# Editing a nanobody against dUTP diphosphatase

The target is dUTP diphosphatase, an enzyme that hydrolyses dUTP and so helps keep uracil out of DNA. The site considered here combines strands and loops, with aromatic rings and prolines lying among charged side chains.

Target sequence: MPGGENDLRAETGGRYDAGRYFKGGLPGDLGRRQRMKIKLIDFGVPESRRPFRPHGNDAGADVYMPYDCTLQPGGIAKIPLGFGIEIPDGYAGYIFPRTSMAVKGLVCELPPVDSGYRGEIHAIISNVSSTPQELSKGARIGQLVITPVVIADFVTDLGAQRGTGGFGSTGT

Starting nanobody (VHH) sequence: QLQLVESGGGLVQAGGSMRLSCAASRNIGDYTVGWHRQAPGKQRELVAKIFETYTYYADSVKGRFTISRDNTKNTVYLQMNSLKVEDTAVYYCAASSWDDKGLYWGQGTQVTVSS

Predicted starting complex, target first:
């Protein structure tokens, strides 16, 4: 599906390879129907700070600071975002950093949000600079991205040639 | 395995006060702890939450309920003042931690507010 047909460009850029005569545009509607819906779990986030994607092709949804915080040099803030999410099996969530914070020495950690996790999600931010850093309530502090993940079985001996000791092609 | 036990429920007159306790089987200082309630025939709803010192209250209880924690006792409290008949529900304690990758529930305690 990706790559060879360049179908996304045709679907979004007017070179619509699915110039099918069906009304309702199966390829266009298929793209919208295949958008993943992620249920938010309420941990107190106000509507104004719910994850928000300002543009349809953005990889992530903005997430926001719930309070004012001064983060001292060497300090770590575990910031409750006020929501959880119901991620489907085969996917994980990540709170990715923003460039504007990274250049100030604010590091956003990337522990995955597992598909089975139903608790509150946190952003974890470390100040590795030598100066106190301010995180203001309502500021964008990261972006939530949902990505496919391969659930791997790690094996020691199922190589394509028996006795090679390499990884096998049959490890799932 | 984290276990949560609620206590302090019972019958109270409208306008009265009651304090619920949620005792945890181990330290939950870095957990998000919430009180949820479910009235008969209704969906369970978040009433109050605490994470470290950050608190949240549903609009229906703001100014009347206060959530607090005592980490030396592994216990979270819900102080309920100016109780109304509409506050009648089973109250559940819930705790979650990303590091533990879990959401844990207590068995619930009944609160009944009579007019």
């Amino acid at each position: 599906m990706p790559g060879g047909e360049n179908d996304l460009r045709a679907e979004t850029g007017g070179r619509y390879d699915a110039g099918r005569y069906f009304k309702g545009g199966l390829p266009g509607d298929l793209g919208r129907r295949q958008r993943m819906k992620i249920k938010l779990i309420d941990f107190g986030v106000p509507e104004s700070r719910r994850p928000f994607r300002p543009h349809g092709n953005d990889a992530g949804a903005d997430v926001y600071m719930p309070y004012d915080c001064t983060l001292q040099p060497g300090g770590i803030a575990k910031i409750p975002l006020g929501f959880g999410i119901e991620i489907p099996d085969g996917y994980a969530g990540y709170i990715f950093p923003r460039t504007s914070m990274a250049v100030k020495g604010l590091v956003c950690e990337l522990p995955p949000v597992d598909s089975g996790y139903r608790g509150e999600i946190h952003a974890i931010i470390s100040n590795v600079s030598s100066t106190p850093q301010e995180l203001s309530k309502g500021a964008r502090i990261g972006q939530l991205v949902i990505t496919p993940v391969v659930i791997a079985d790690f094996v020691t001996d199922l190589g394509a040639q028996r006795g090679t000791g390499g990884f096998g092609s049959t490890g799932t | 395995q984290l276990q949560l036990v609620e206590s302090g429920g019972g019958l109270v007159q409208a306008g009265g006060s009651m304090r619920l306790s949620c005792a945890a089987s181990r330290n939950i200082g870095d957990y998000t702890v919430g009180w949820h309630r479910q009235a008969p025939g209704k969906q369970r709803e978040l009433v109050a939450k605490i994470f470290e010192t950050y608190t949240y209250y549903a609009d229906s209880v703001k100014g009347r309920f206060t959530i607090s924690r005592d980490n030396t006792k592994n216990t979270v409290y819900l102080q309920m003042n100016s109780l109304k008949v509409e506050d009648t529900a089973v109250y559940y304690c819930a705790a979650s931690s990303w590091d533990d990758k879990g959401l844990y529930w207590g068995q619930g305690t009944q609160v009944t507010v009579s007019s």

All structures and outcomes below are computed rather than measured. Numbering runs sequentially along each chain and follows no antibody scheme.

In the starting model, the binder's CDR1 residue T32 and CDR2 residue K49 meet target F43 and E120, while framework L46 lies against target D42 and F43. The CDR2 aromatics F51, Y54 and Y56 spread over target G44, P66, Y67, K78, P80 and H122. CDR3 follows the target stretch from P111 to H122. Each variant is built on the best design so far and compared with it.

## T53D, W98F and D99N

Carrying T53D, W98F and D99N, the nanobody is predicted to bind more strongly than the starting design. In CDR3, W98 originally lies against target residues including P111, Y117 and H122, and hydrogen-bonds to the backbone of target P112. Phenylalanine cannot donate that side-chain bond, and in a shifted pose it rests on target K78 and I124. CDR2 position 53 has no stable contact before or after, and position 99 loses a glancing touch on target K78.

Elsewhere, binder D30 gains a salt bridge to target K78 and binder H36 reaches target F43, while binder T32 lets go of target E120. The rearrangement may explain the gain, but no single edit can take the credit. All three are carried forward.

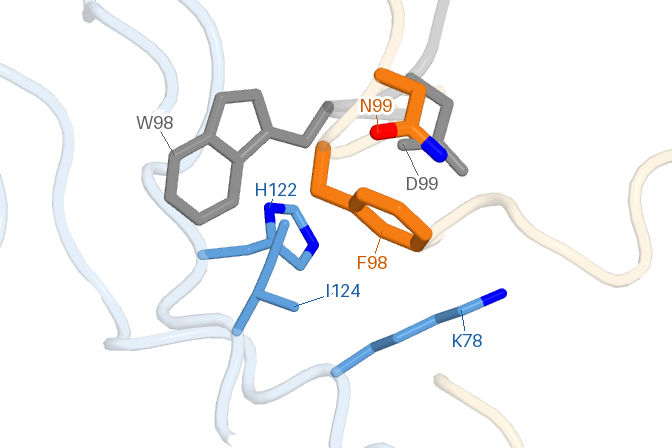
W98F and D99N near target K78, H122 and I124, with the old binder laid onto the new pose, old side chains in gray, new ones in orange and target residues in blue. Each close-up shows one of several predicted models, with close polar atoms joined by dashes; the text counts only contacts that most of the models share.

## Y57W

Y57W probably makes a worse binder, according to the prediction. Neither ring at this CDR2 position holds a contact with the target, and binder K101 even gains a hydrogen bond to the backbone of target P112. The contacts do not explain the loss, and Y57 stays.

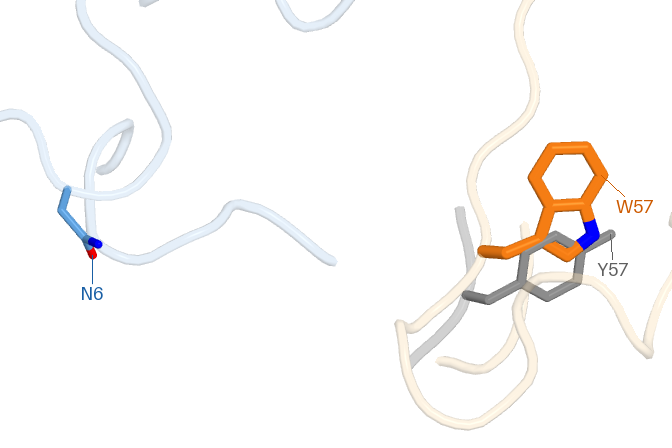
Y57W, shown with target N6.

## S96E

For S96E, predicted binding is far lower. The CDR3 serine sits lightly against target Y117, G119, E120 and H122, whereas the variant cannot be placed reliably on the target. A longer side chain may be crowded here, and its negative charge could also repel target E120. The edit is dropped.

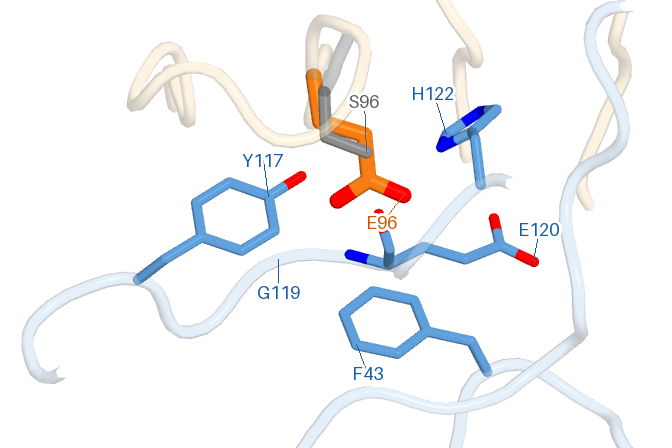
S96E among target F43, Y117, G119, E120 and H122.

## T55I, S96N and G102P

Between the variant with T55I, S96N and G102P and the best design so far, the predicted advantage goes to the latter by a wide margin. CDR2 position 55 has no stable contact in either form. In CDR3, N96 hydrogen-bonds to the backbone of target E120, and P102 loses glycine's light touch on target Y117. Binder D30 trades its salt bridge with target K78 for a backbone hydrogen bond.

Proline may restrict the loop, or asparagine may crowd it, but the effects cannot be separated. New hydrogen bonds do not guarantee a better design, and none of these edits is kept.

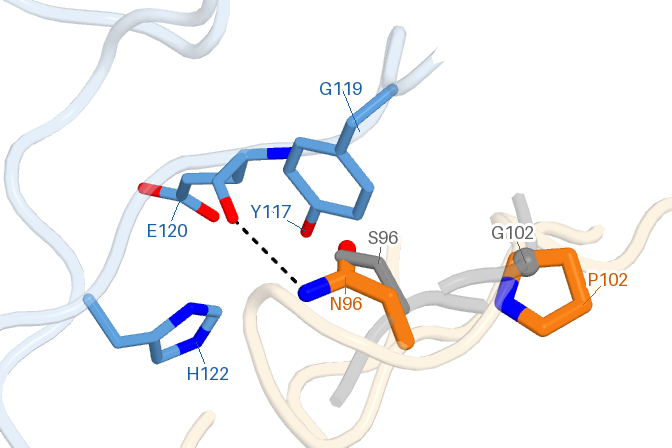
S96N and G102P beside target Y117, G119, E120 and H122.

## F51H, Y56S and Y57V

Together, the CDR2 edits F51H, Y56S and Y57V are expected to leave binding about as it is. Histidine keeps phenylalanine's contact with target K78 and P80 and adds a hydrogen bond to the K78 backbone. The short S56 loses tyrosine's contact with target G44, position 57 remains unengaged, and binder Y54 slips off target P80. Gains and losses may cancel, and the best design so far is unchanged.

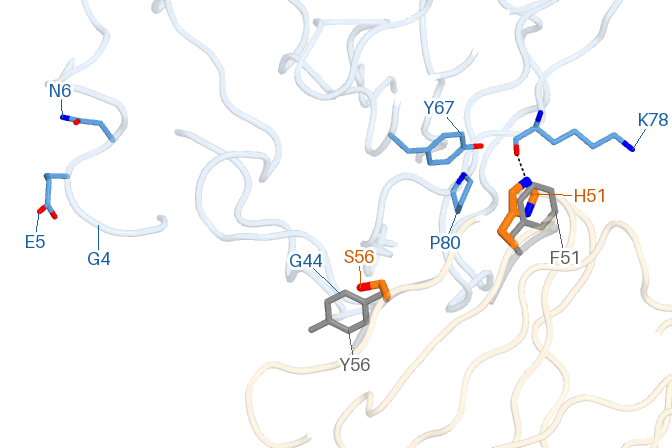
F51H and Y56S with target residues including G44, Y67, K78 and P80.

## T32H, Y56R and D100M

The computed affinity of the variant with T32H, Y56R and D100M comes out far behind. Beforehand, binder T32 hydrogen-bonds to target H122, binder Y56 covers target G44, and binder D100 grazes target Y117. Afterwards, no dependable pose emerges. With all three CDRs altered at once, the cause cannot be assigned, and the edits are discarded.

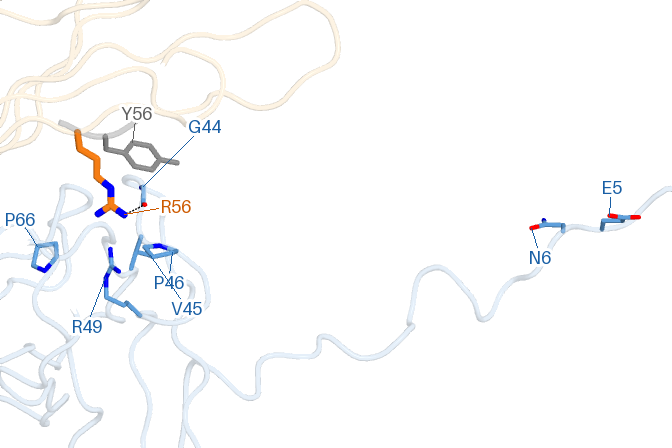
Y56R with target residues including G44, V45, P46 and R49.

## S96K

Carrying S96K, the nanobody is predicted to be a much weaker binder. Serine's light contacts around target E120 give way to an uncertain placement of the whole binder. Lysine might seem a natural partner for that glutamate, yet both charges fare badly at position 96, which suggests that size matters more. S96 stays.

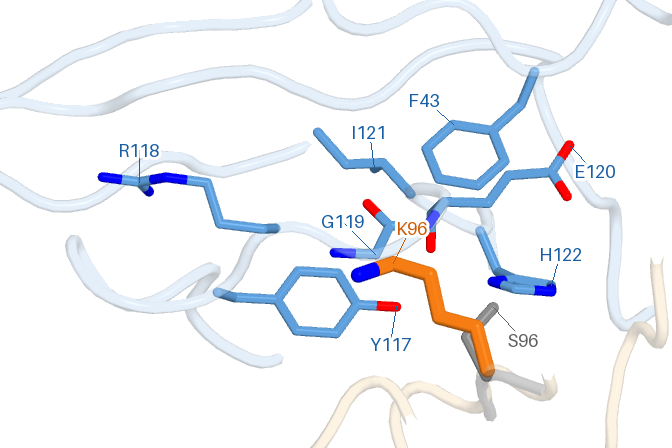
S96K laid onto the earlier design's pose, near target F43, Y117, E120 and H122.

## L103F

The prediction marks L103F as a probable improvement in binding. This CDR3 leucine lies against target R118 and G119, and phenylalanine keeps those contacts while also reaching target F43. A broad, flat ring plausibly suits a surface made of a glycine-containing loop and a neighbouring aromatic side chain. The edit is carried forward.

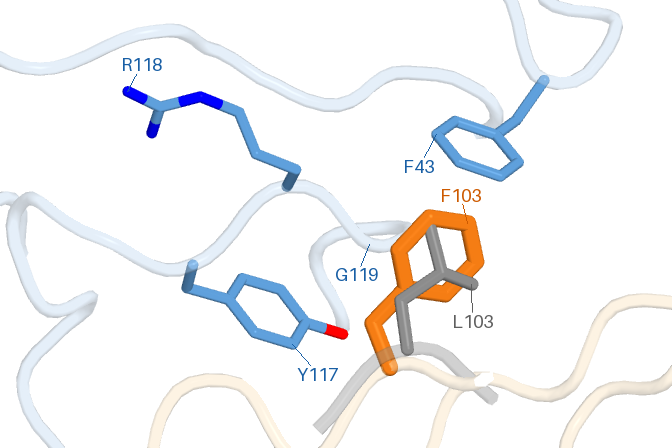
L103F beside target F43, Y117, R118 and G119.

## F51I, S96G and F103S

For F51I, S96G and F103S together, modelled binding is much lower. In CDR2, I51 still meets target K78 and P80. In CDR3, glycine loses the hydrogen bond that S96 now makes to the backbone of target E120. Binder S103 only brushes target Y117, R118 and G119 and no longer reaches target F43. The CDR3 losses are plausible causes, though neither is isolated, and the variant is set aside.

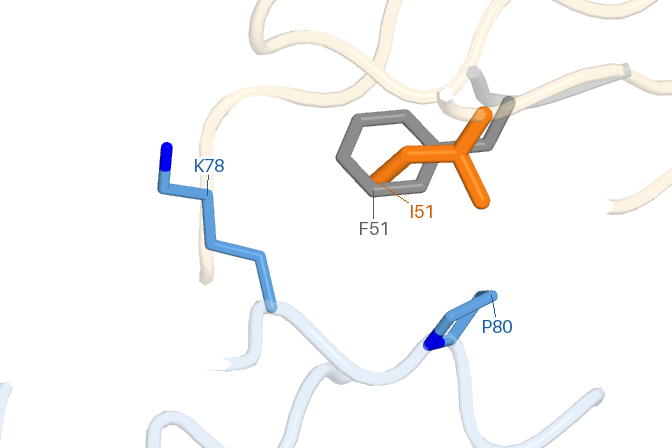
F51I next to target K78 and P80.

## S96K in the design carrying F103

When S96K is compared with the updated best design so far, predicted binding heavily favors keeping serine. S96 hydrogen-bonds to the backbone of target E120, while the lysine variant again has no trustworthy pose. The ring at binder position 103 apparently cannot compensate, and the edit is dropped.

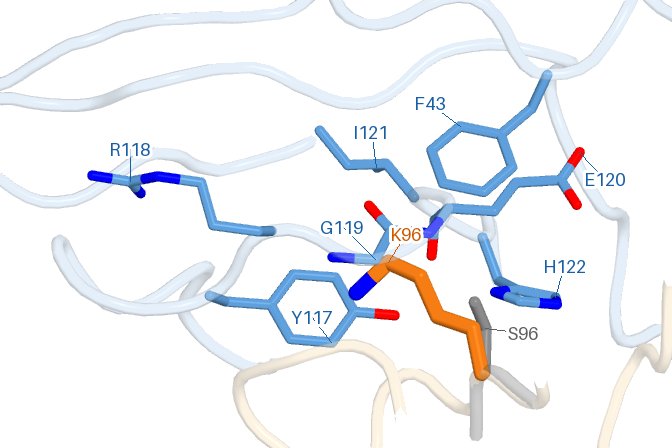
S96K laid onto the earlier design's pose, with target F43 and Y117 through H122.

## F98D

F98D is expected to leave binding roughly unchanged. The CDR3 ring rests on target K78 and I124. Aspartate instead forms a salt bridge with K78 and meets target Y117, with a backbone hydrogen bond to it, while binder K101 gains a salt bridge to target D114. Lysine offers both a hydrocarbon stem and a charged tip, which may let polar contacts replace nonpolar ones at little cost. F98 is retained.

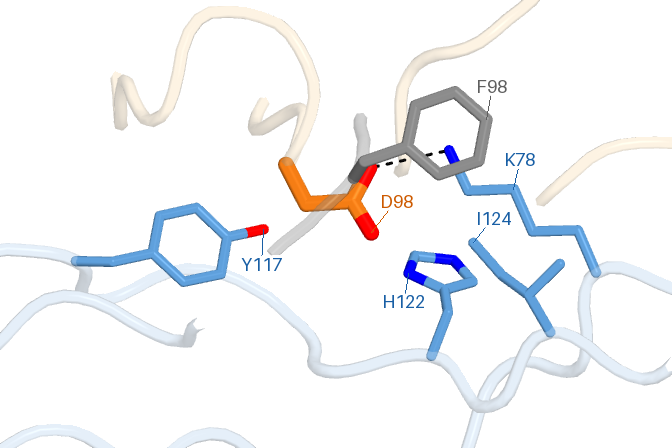
F98D with target K78, Y117, H122 and I124.

## D100V

The predicted affinity of the D100V variant falls far behind that of the best design so far. This CDR3 aspartate has no lasting target contact, yet replacing it leaves the binder without a reliable pose. Contacts do not explain this, although a branched, nonpolar valine might alter the loop's shape. D100 stays.

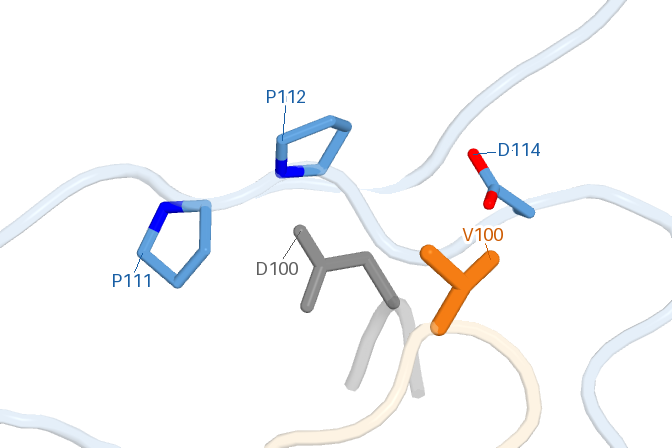
D100V laid onto the earlier design's pose, near target P111, P112 and D114.

## F51N

Carrying F51N, the nanobody is predicted to bind more strongly. At this CDR2 position, the ring's contact with target K78 and P80 is exchanged for a hydrogen bond to the K78 backbone. Binder K49 now lies against target P80, and binder S96 against target G119.

A compact amide may satisfy the target strand's backbone while letting its neighbours settle closer. Histidine also bonds there, with no net gain, but it is bulkier and comes with other edits. F51N is carried forward.

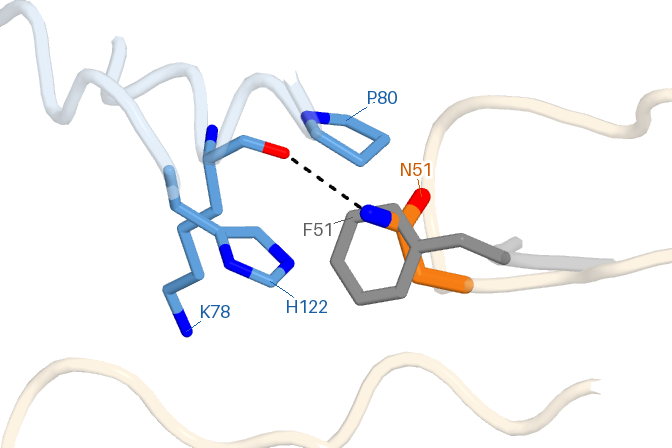
F51N beside target K78, P80 and H122.

## Y54I

Y54I probably gives a far worse binder, as modelled. The CDR2 tyrosine spans target P66, Y67 and P80, whereas isoleucine reaches only Y67. Binder S96 also loses its close fit against target G119 and E120. Aromatic faces stack well on proline rings, and a shorter, branched side chain probably cannot cover this patch. Y54 stays.

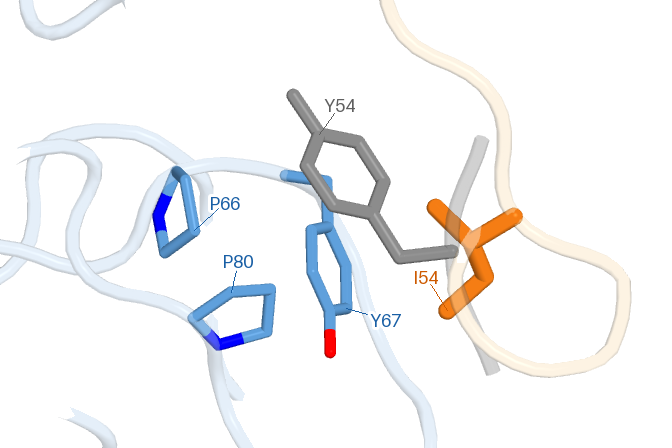
Y54I with target P66, Y67 and P80.

## S97L, G102P and F103I

For the CDR3 edits S97L, G102P and F103I, computed binding is far lower. Binder S97 and G102 initially skim target Y117, and binder F103 covers target F43, Y117, R118 and G119. The variant has no well-defined pose. Both variants containing G102P fare badly, which casts suspicion on proline without isolating it, and losing the ring could matter too. None of the edits is kept.

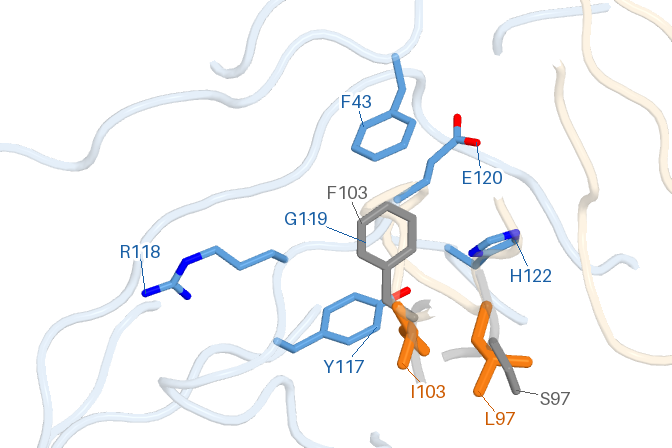
F103I and S97L laid onto the earlier design's pose, near target F43, Y117, R118 and G119.

## F98E

Comparing F98E with the best design so far gives a large predicted binding advantage to the latter. In that design, binder F98 now rests on target H122, and with glutamate the binder cannot be placed with confidence. Charge alone is an unlikely explanation, since aspartate is tolerated earlier. Glutamate's extra length or the intervening F51N edit may matter, but the contacts do not settle it. F98 stays.

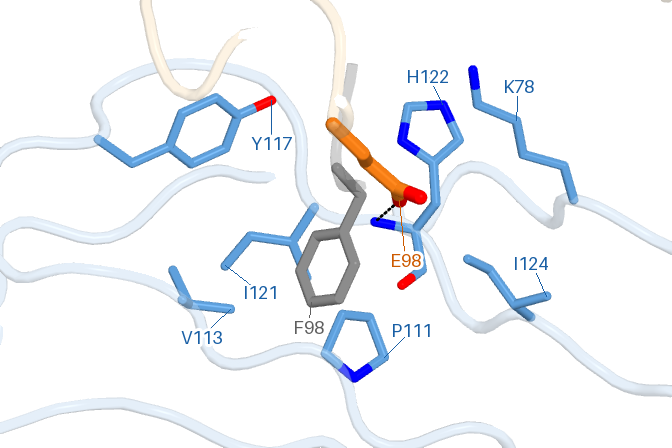
F98E among target residues including K78, Y117, H122 and I124.

## F98M

F98M is expected to leave binding about the same. Methionine preserves the contact with target H122 and extends to target P111 and Y117, while binder N51 gains contact with target P80. A flexible nonpolar chain seems an adequate substitute for the ring, but touching more of the target brings no clear benefit. The edit is not adopted.

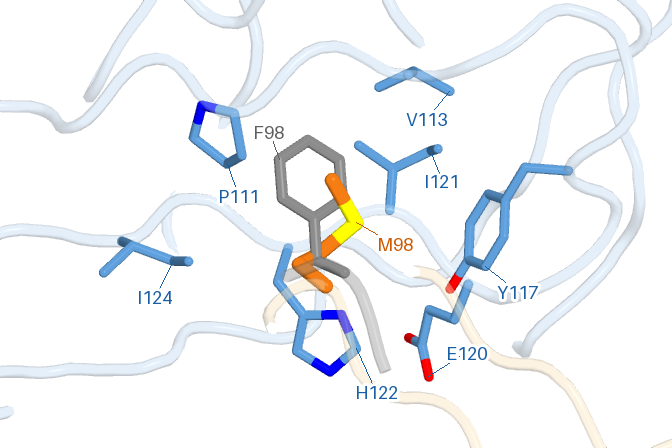
F98M among target residues including P111, Y117 and H122.

## S96Y

The modelled affinity of the S96Y variant comes out far behind. Serine fits against target G119 and E120 and hydrogen-bonds to the E120 backbone. Tyrosine still touches both, bonds to E120 and reaches target F43, but the pose shifts. Although binder L46 gains contact with target D42, binder T32 loses its bond to target H122, and binder K49 loses its close fit on target P80 and E120. The large ring appears to make room at its neighbours' expense, and the edit is dropped.

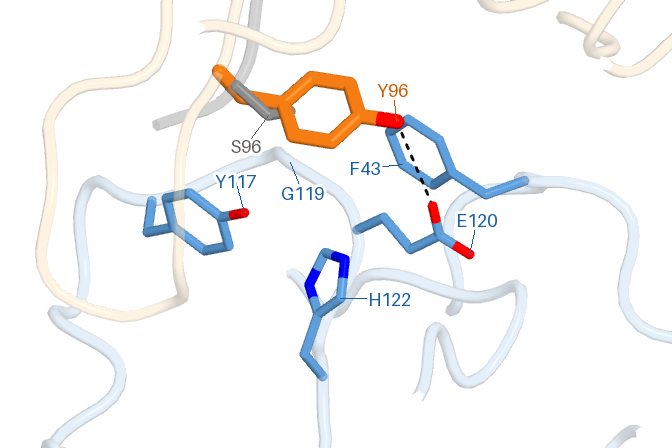
S96Y with the old binder laid onto the new pose, near target F43, Y117, G119, E120 and H122.

## The resulting design

The best design overall carries F51N, T53D, W98F, D99N and L103F. It is predicted to bind far better than the starting nanobody, and its interface is modelled with confidence.

Final sequence: QLQLVESGGGLVQAGGSMRLSCAASRNIGDYTVGWHRQAPGKQRELVAKINEDYTYYADSVKGRFTISRDNTKNTVYLQMNSLKVEDTAVYYCAASSFNDKGFYWGQGTQVTVSS

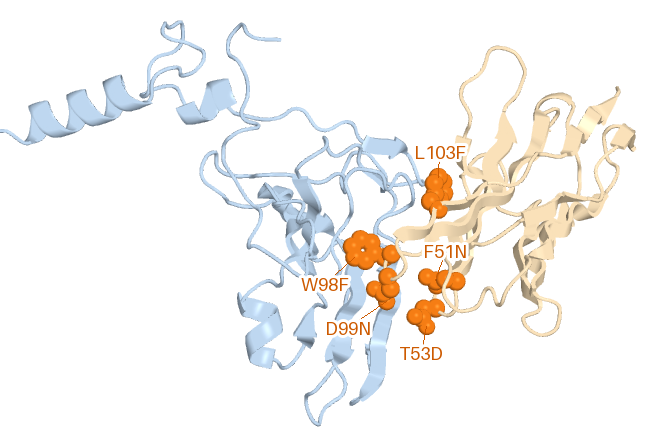
The whole final complex, with the target in pale blue, the binder in pale orange and side chains that differ from the start as orange spheres.

## What this target wants from a binder

The predictions favor aromatic rings on the broad patches: binder Y54 across target P66, Y67 and P80, and binder F103 across target F43 and Y117 through G119. Where the target offers backbone, they favor compact polar side chains, with binder N51 bonding to target K78 and binder S96 to target E120.

Around these, binder K49 forms a salt bridge with target E120 and bonds to the backbone of target F43, a residue also met by framework H36 and L46. Binder T32, Y56 and K101 contact target H122, G44 and D114, respectively. None of these supporting positions is tested alone. Binder position 98 is more permissive, accepting phenylalanine, methionine or, in an earlier design, aspartate.

The predictions argue against large or charged side chains at binder position 96, isoleucine at 54, glutamate at 98 and, less certainly, proline at 102. They also disfavor Y57W and D100V, so a position without a stable target contact is not necessarily free to change.